# Mutating a minibinder against a Ruegeria surface antigen domain-containing protein

Target, a surface antigen domain-containing protein from Ruegeria: MRLVVAFLLAVGLFGASAEAKPLSRIIAELGLEPEDFQLMGAASRQLIVDGKPVVGRESGWENATTDSQGTVRVDAVQGDCAVLHHVIRPKGAQDPRVIGTRLCKGADGAWTLTP

Starting binder: DAHFGVNFDFAGRFANILHLLREDGPDRAEKVIEAAEAFEREARRRYGGRRRVMRLARRLARQARRMARKERPSEDDFDELYRIFDEFVEEAAR

In silico complex, binder last:
């Protein structure tokens, strides 16, 4: 609650909560190919052990075809959601890109990338 | 788990549409139209009984096809496409 208010003051005058960058914008800015997202999904699956995300667990992915790579780590578990920390180097990137995502278990038991 | 990562697939499909829309070349429109149709087809396979989800998937495909017919889609066109995708993912996650 207090962190959300402080964040909003840092970025502007409106909003009681600052939203994370929408998934569409993250995707548009990453420069990843469809195969990279599939590999990222597979790496993220490895963070779920016996149906539970494991805080601090990390997995990596590489795509030789696109020359892209990344790591994904569980930073926190919040109810049925895992907060994931990604460090990604898309093809041609000199500096890594750091993004956060949420992976949530839905009513059907499936873990999905959730905004 | 057969359902793990469904939204990673749609994220990849969306990324491909965005990439194709920014390409130059004689086949750009055809490639975008094919990718938009594939997006809608996969959404129907996964979400066919979900009326709001399918409405958003069809709207996304229409917007992508409209943009593909322009010589140079505007940033407002891309902003609309982003909004539709975010709504699609949000609705599908319900």
């Amino acid at each position: 609650m207090r962190l959300v208010v402080a964040f909003l003051l840092a970025v502007g005058l409106f909003g009681a909560s600052a939203e994370a960058k929408p998934l569409s914008r993250i995707i548009a800015e990453l420069g990843l190919e469809p195969e990279d997202f599939q590999l990222m999904g597979a790496a993220s699956r490895q963070l779920i052990v016996d149906g539970k995300p494991v805080v601090g667990r990390e997995s990596g992915w590489e795509n030789a075809t696109t020359d892209s790579q990344g790591t994904v780590r569980v930073d926190a578990v919040q109810g049925d959601c895992a907060v994931l920390h990604h460090v990604i180097r898309p093809k041609g990137a000199q500096d890594p890109r750091v993004i956060g995502t949420r992976l949530c278990k839905g009513a059907d038991g499936a873990w999905t990338l959730t905004p | 788990d057969a359902h793990f990562g469904v939204n990673f697939d749609f994220a990849g499909r969306f990324a491909n549409i965005l990439h194709l829309l920014r390409e130059d070349g004689p086949d750009r429109a055809e490639k975008v139209i094919e990718a938009a149709e594939a997006f809608e087809r996969e959404a129907r396979r996964r979400y066919g009984g979900r009326r709001r989800v399918m409405r958003l998937a069809r709207r996304l495909a229409r917007q992508a096809r409209r943009m593909a017919r322009k010589e140079r889609p505007s940033e407002d066109d891309f902003d609309e496409l982003y909004r539709i995708f975010d709504e699609f993912v949000e609705e599908a996650a319900r």

All structures and binding outcomes here were computed, and none was measured.

## The N-terminal loop and its neighbours

The first mutant changed the binder's F to Y at position 4 and D to E at position 86. F4 had packed against target S44, R45, L103 and W111, while D86 hydrogen-bonded to target S24 and its backbone. Modelled against the target, the mutant showed a large loss in affinity. Y4 lay on target I48 and W111, and E86 kept only backbone hydrogen bonds, so either displacement could have been responsible.

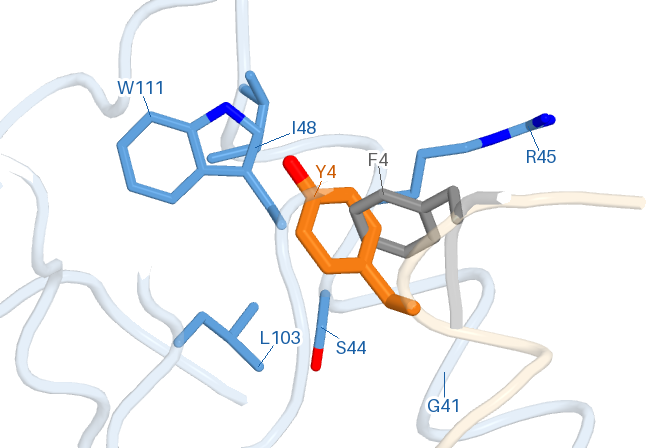
F to Y at position 4 near target S44, I48 and W111, with the old side chain gray, the new one orange and target residues blue. Only one of the repeated predictions is pictured each time, with dashes for its possible hydrogen bonds; some don't hold up in repeat predictions, and the text doesn't count them.

The next combined F to T at position 4, N to T at position 7 and G to S at position 12. Besides F4's packing, this involved N7's hold on target T112 and L113 and G12's faint contact with target P34 and F37. The change was predicted to help binding, and the mutant became the parent sequence. In a shifted pose, S12 hydrogen-bonded to the target's P34 backbone, and binder V6 paired backbones with target L113. These bonds may have outweighed the packing both threonines gave up.

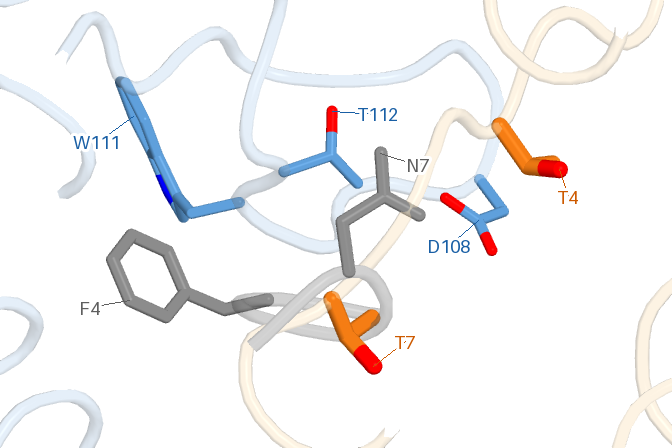
F to T at position 4 and N to T at position 7 near target D108, W111 and T112, with the old binder laid onto the new pose.

Then came D to L at position 1, N to D at position 16 and R to L at position 46. D1 had no steady contact, N16 touched target P34, and R46 formed a salt bridge with target D108. The mutant was expected to roughly equal the parent sequence and was not kept. D16 still touched target P34, while L46 lost the bridge, which therefore looked dispensable.

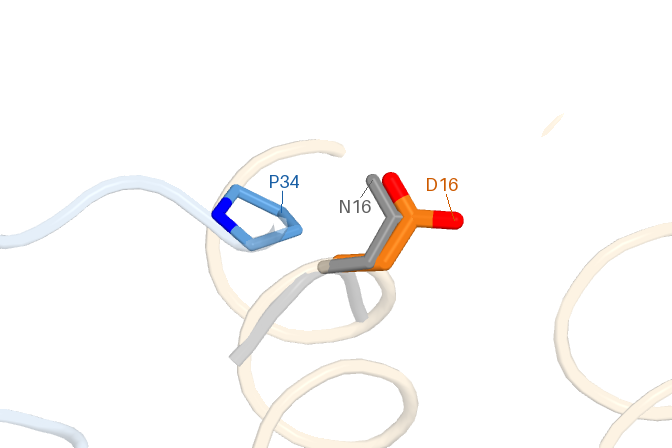
N to D at position 16 beside target P34.

T to S at position 7 was paired with A to S at position 93; the old residues had grazed target W111 to L113 and P115, respectively. Incorporating these reduced predicted affinity. S7 only brushed target T112 and S93 came away. Binder D9 and S12 lost hydrogen bonds to target Q38 and P34, suggesting an indirect cost.

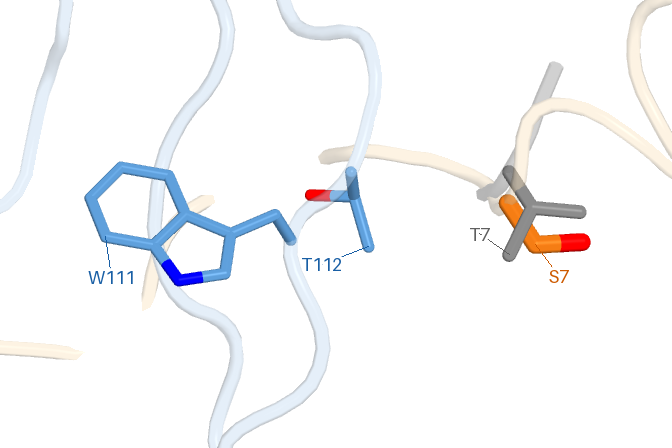
T to S at position 7 near target W111 and T112.

T to M at position 7 and D to N at position 86 altered that light loop contact and the hydrogen bonds to target S24. Their computed effect was to lower affinity sharply. M7 packed on target L113, but binder V6 lost its backbone pairing there. N86 made no hydrogen bonds, perhaps because an amide accepts them less well than a carboxylate.

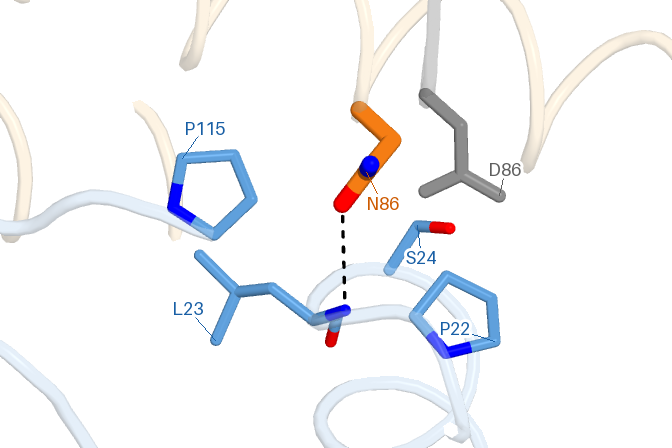
D to N at position 86 near target P22, L23, S24 and P115.

## Helix 1 and the target's P34 to S44 stretch

F to W at position 8 came with S to N at position 12. F8 had rested on target M40, G41, S44, L103 and L113, and S12 on target P34 and Q38. The modelled mutant showed a loss in affinity. W8 lost target S44 and L103, and N12 lost the bond to target P34; both may have been too large.

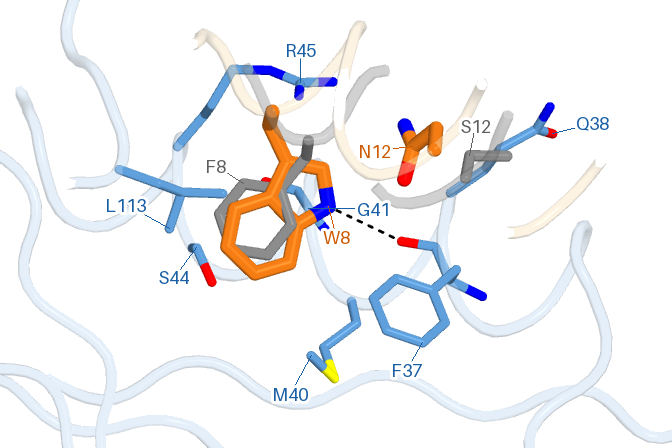
F to W at position 8 and S to N at position 12 near target Q38, M40, G41 and L113.

The same contacts were altered by F to Y at position 8 and S to D at position 12. This change was predicted to hurt binding badly. Y8 hydrogen-bonded to target S44, but the pose shifted and binder V6 came unpaired. D12 lost the bond to target P34, plausibly because aspartate cannot donate to a backbone carbonyl.

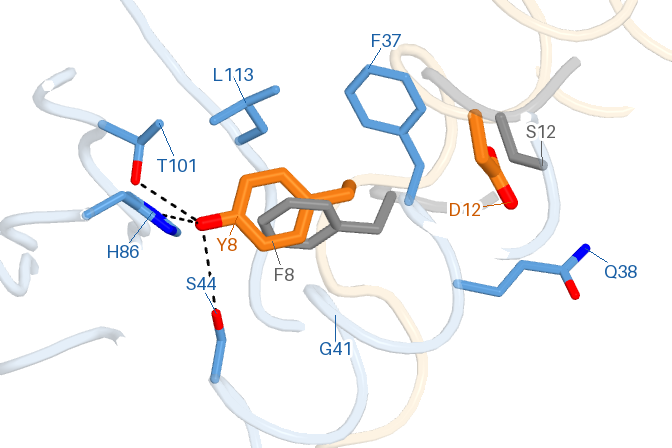
F to Y at position 8 and S to D at position 12 near target Q38, G41 and S44.

H to P at position 3 and N to R at position 16 replaced residues that grazed target G106 and A107 and packed on target P34, respectively. Given these mutations, the binder was expected to surpass the parent sequence, and it took over that role. P3 packed on target D108, binder T4 hydrogen-bonded to the target's A107 backbone, and R16 kept the existing contact. Proline may have stiffened the loop, though its effect was not isolated.

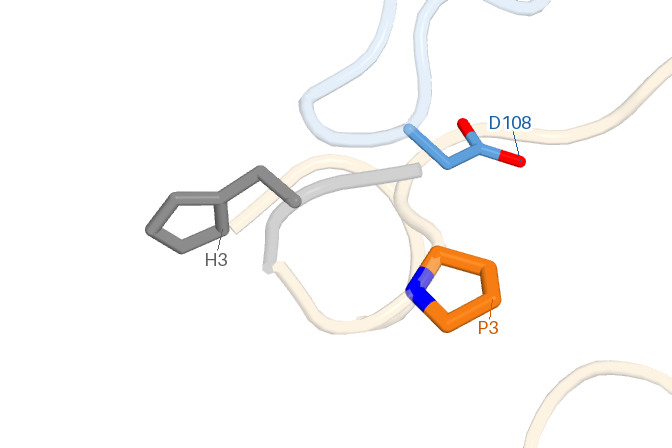
H to P at position 3 near target D108, with the old binder laid onto the new pose.

## Helix 4 and target S24

R to Q at position 16 and D to G at position 86 involved the contacts with target P34 and S24. Incorporating them greatly reduced predicted affinity. Q16 packed as before, whereas G86 lost the hydrogen bonds, making it the likelier cause. Glycine also tends to destabilize helices.

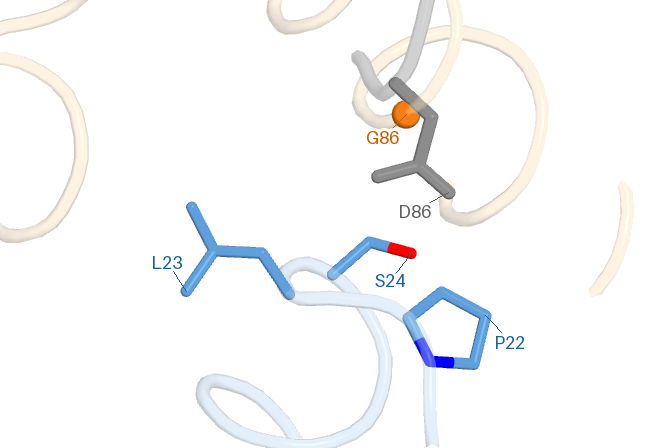
D to G at position 86 near target P22, L23 and S24.

Another mutant carried T to I at position 4, F to Y at position 14 and D to W at position 86. T4 had bonded to target A107, F14 had packed on target S24 and I27, and D86 had held target S24. Computed affinity fell steeply. The pose shifted, with I4 on target S44, R45 and L103, and W86 on target P22 and P115. Y14 bonded to the target's S24 backbone, apparently without making up for the aspartate.

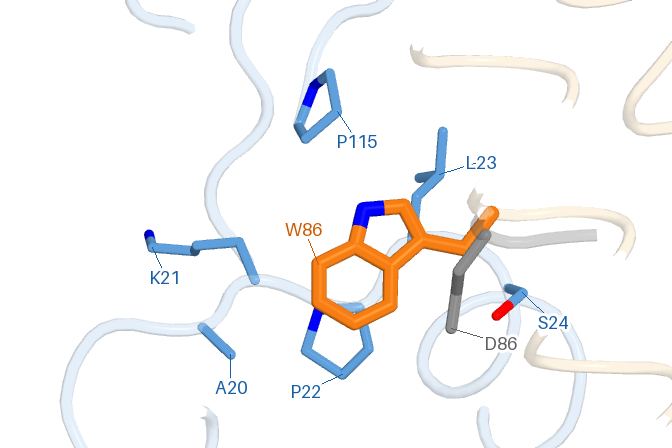
D to W at position 86 near target P22, S24 and P115.

## The helices around target L23, I27 and P34

T to S at position 4, A to V at position 11 and H to K at position 19 came together. T4 had bonded to target A107, A11 touched target I27, and H19 bonded to the target's L32 backbone beside E33 and P34. The modelled mutant showed essentially no change in affinity and was set aside. S4 bonded to target T112, V11 also reached target F37, and K19 formed a salt bridge with target E33, probably an even trade.

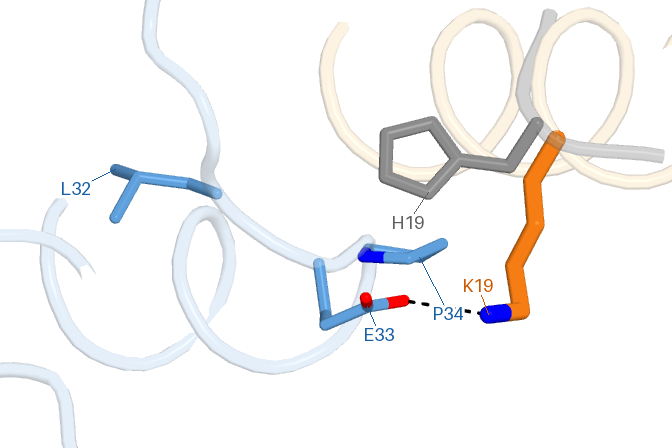
H to K at position 19 near target L32, E33 and P34.

G to S at position 5 accompanied A to W at position 15. G5 had skimmed target T112, and A15 sat against target P34 and F37. The change was predicted to hurt binding severely. No reliable pose emerged, so it is only an inference that tryptophan overfilled the alanine's space.

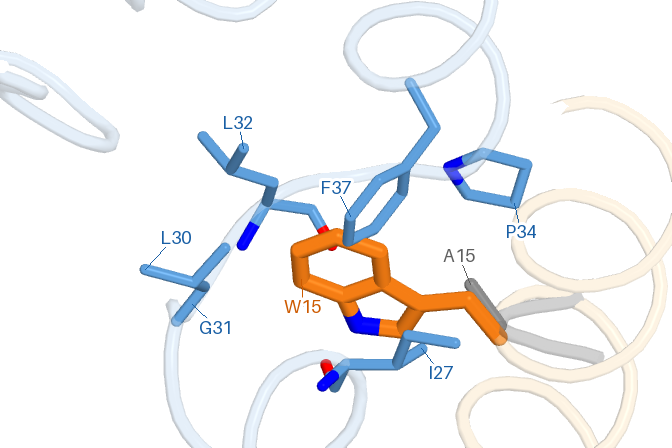
A to W at position 15 near target I27, P34 and F37, with the mutant laid onto the earlier pose.

F to H at position 14 and V to L at position 89 replaced side chains packed on target S24 and I27 and on target L23 and P115, respectively. The mutant was expected to fall far short of the parent sequence. H14 lost target I27, L89 lost target L23, and the pose shifted, suggesting that this hydrophobic patch helped position the binder.

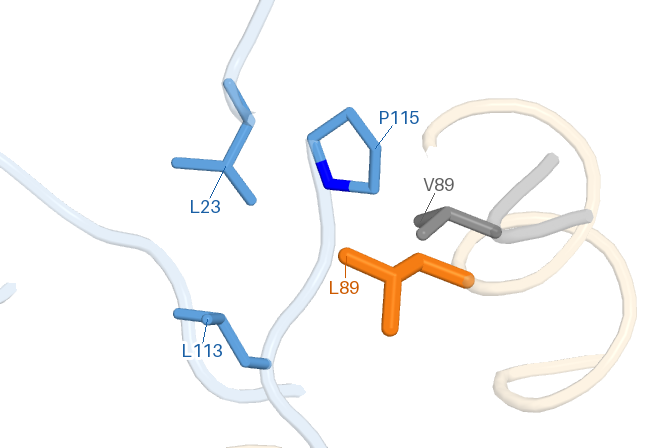
V to L at position 89 near target L23, L113 and P115.

T to Y at position 7, H to V at position 19 and F to L at position 85 followed. T7 had grazed target W111 to L113, H19 had contacted target L32 to P34, and F85 had covered target L23, S24 and I27. Incorporating all three cut predicted affinity sharply. Y7 bonded to target D108 while the binder's P3, T4 and R46 contacts disappeared. V19 kept only target P34 and L85 only target S24, so the cost may have been shared.

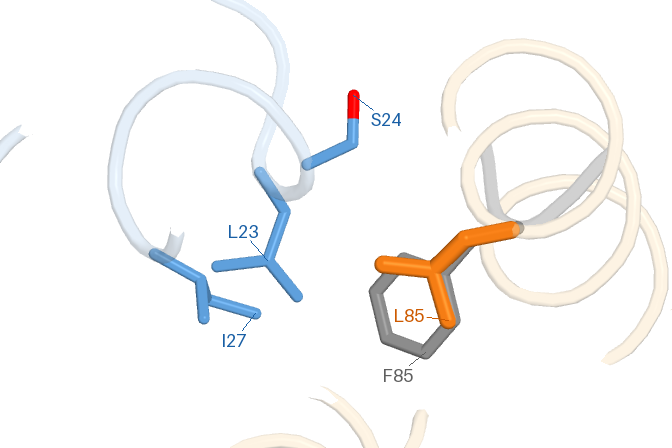
F to L at position 85 near target L23, S24 and I27.

L to I at position 18 and Y to I at position 82 changed residues that both touched target A28, with Y82 also on target S24 and R25. Their computed effect was a large drop in affinity. I82 kept its partners, but I18 loosened and binder D86 lost its bond to the target's S24 backbone. Branching near the backbone may have disturbed the helices' fit.

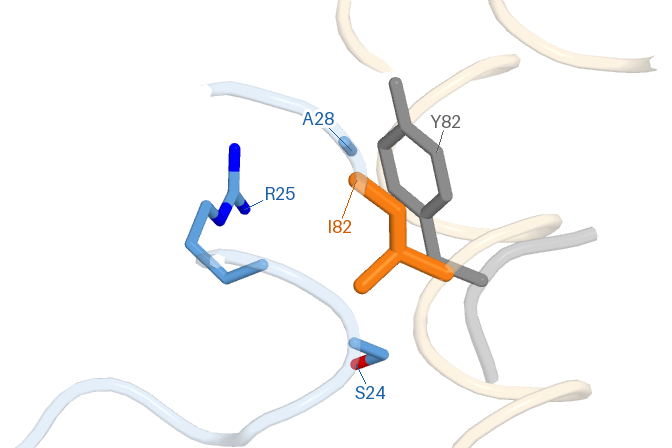
Y to I at position 82 near target S24, R25 and A28.

## Target D108 and the face of helix 1

T to L at position 4 and D to N at position 79 involved the bond to target A107 and a salt bridge with target R25. The modelled mutant showed little change in affinity and was not kept. L4 packed on target D108, binder P3 paired backbones with target A107, and N79 hydrogen-bonded to target R25, all apparently adequate substitutes.

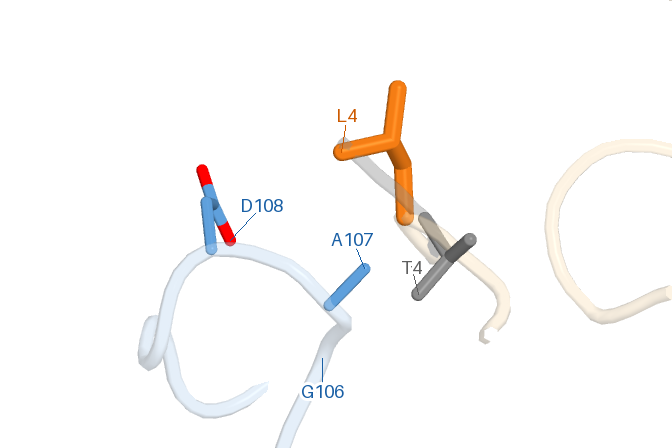
T to L at position 4 near target G106, A107 and D108.

V to K at position 6, A to I at position 11 and S to I at position 12 came next. V6 had paired with target L113, A11 touched target I27, and S12 bonded to target P34 and Q38. The change was predicted to hurt binding greatly. K6 formed a salt bridge with target D108 and both isoleucines reached target F37, but the old hydrogen bonds vanished, which probably mattered more.

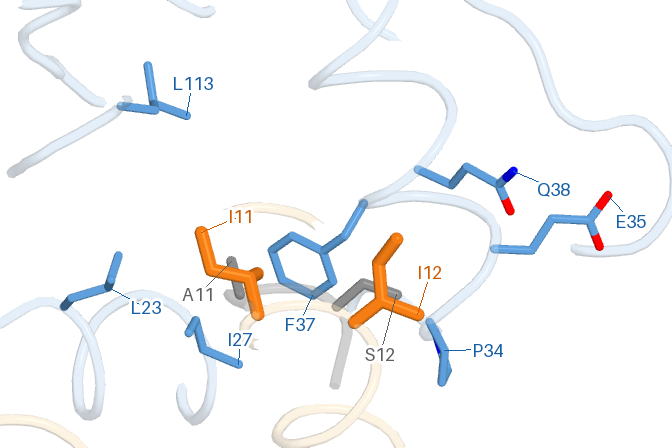
A to I at position 11 and S to I at position 12 near target I27, P34, F37 and Q38.

A to E at position 11 and R to F at position 46 altered the contact with target I27 and the bridge to target D108. The mutant was expected to fall far below the parent sequence. F46 only grazed target D108, and E11 bridged to target R45 as the pose shifted and the loop's backbone bonds broke. Since position 46 had tolerated leucine, a charge amid hydrophobic residues was the likelier problem.

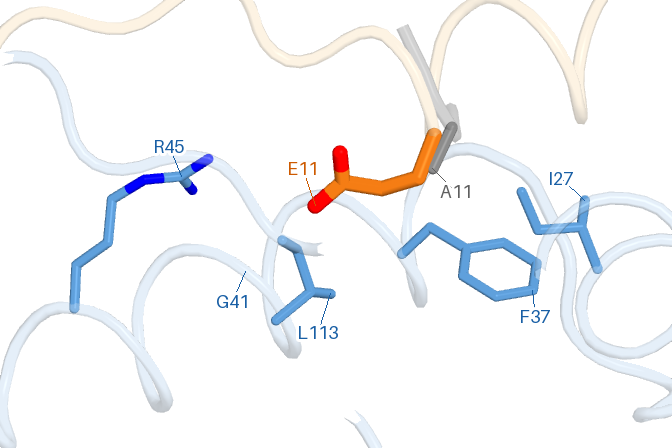
A to E at position 11 near target I27, F37, R45 and L113.

## What the target wants

The best design had a confidently predicted interface and better predicted binding than the start, carrying forward P3, T4, T7, S12 and R16.

Final binder: DAPTGVTFDFASRFARILHLLREDGPDRAEKVIEAAEAFEREARRRYGGRRRVMRLARRLARQARRMARKERPSEDDFDELYRIFDEFVEEAAR

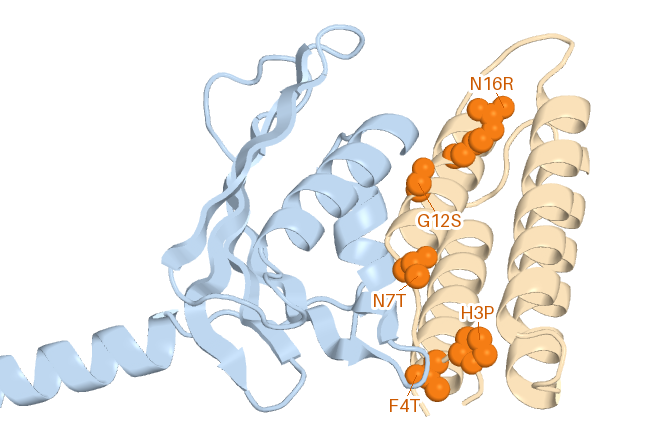
The final complex, with the target pale blue, the binder pale orange and side chains differing from the start as orange spheres.

The predictions favored a hydrophobic face with precise hydrogen bonds, though mutations always came in groups. On the binder, that meant F8 against target M40, G41 and L113; F14, F85 and V89 over target L23 and I27; and L18 and Y82 around target A28. Small nonpolar residues suited binder positions 11 and 15. The favored polar contacts were binder D86 to target S24, the binder's S12 hydroxyl to target P34 and Q38, and the binder's V6 backbone to target L113.

Binder positions 4, 16, 19, 46 and 79 tolerated some substitutions, and the salt bridges appeared optional. The predictions argued against replacing the binder's D86, enlarging positions 8, 12 or 15, shrinking the aromatics, or putting a charge at position 11.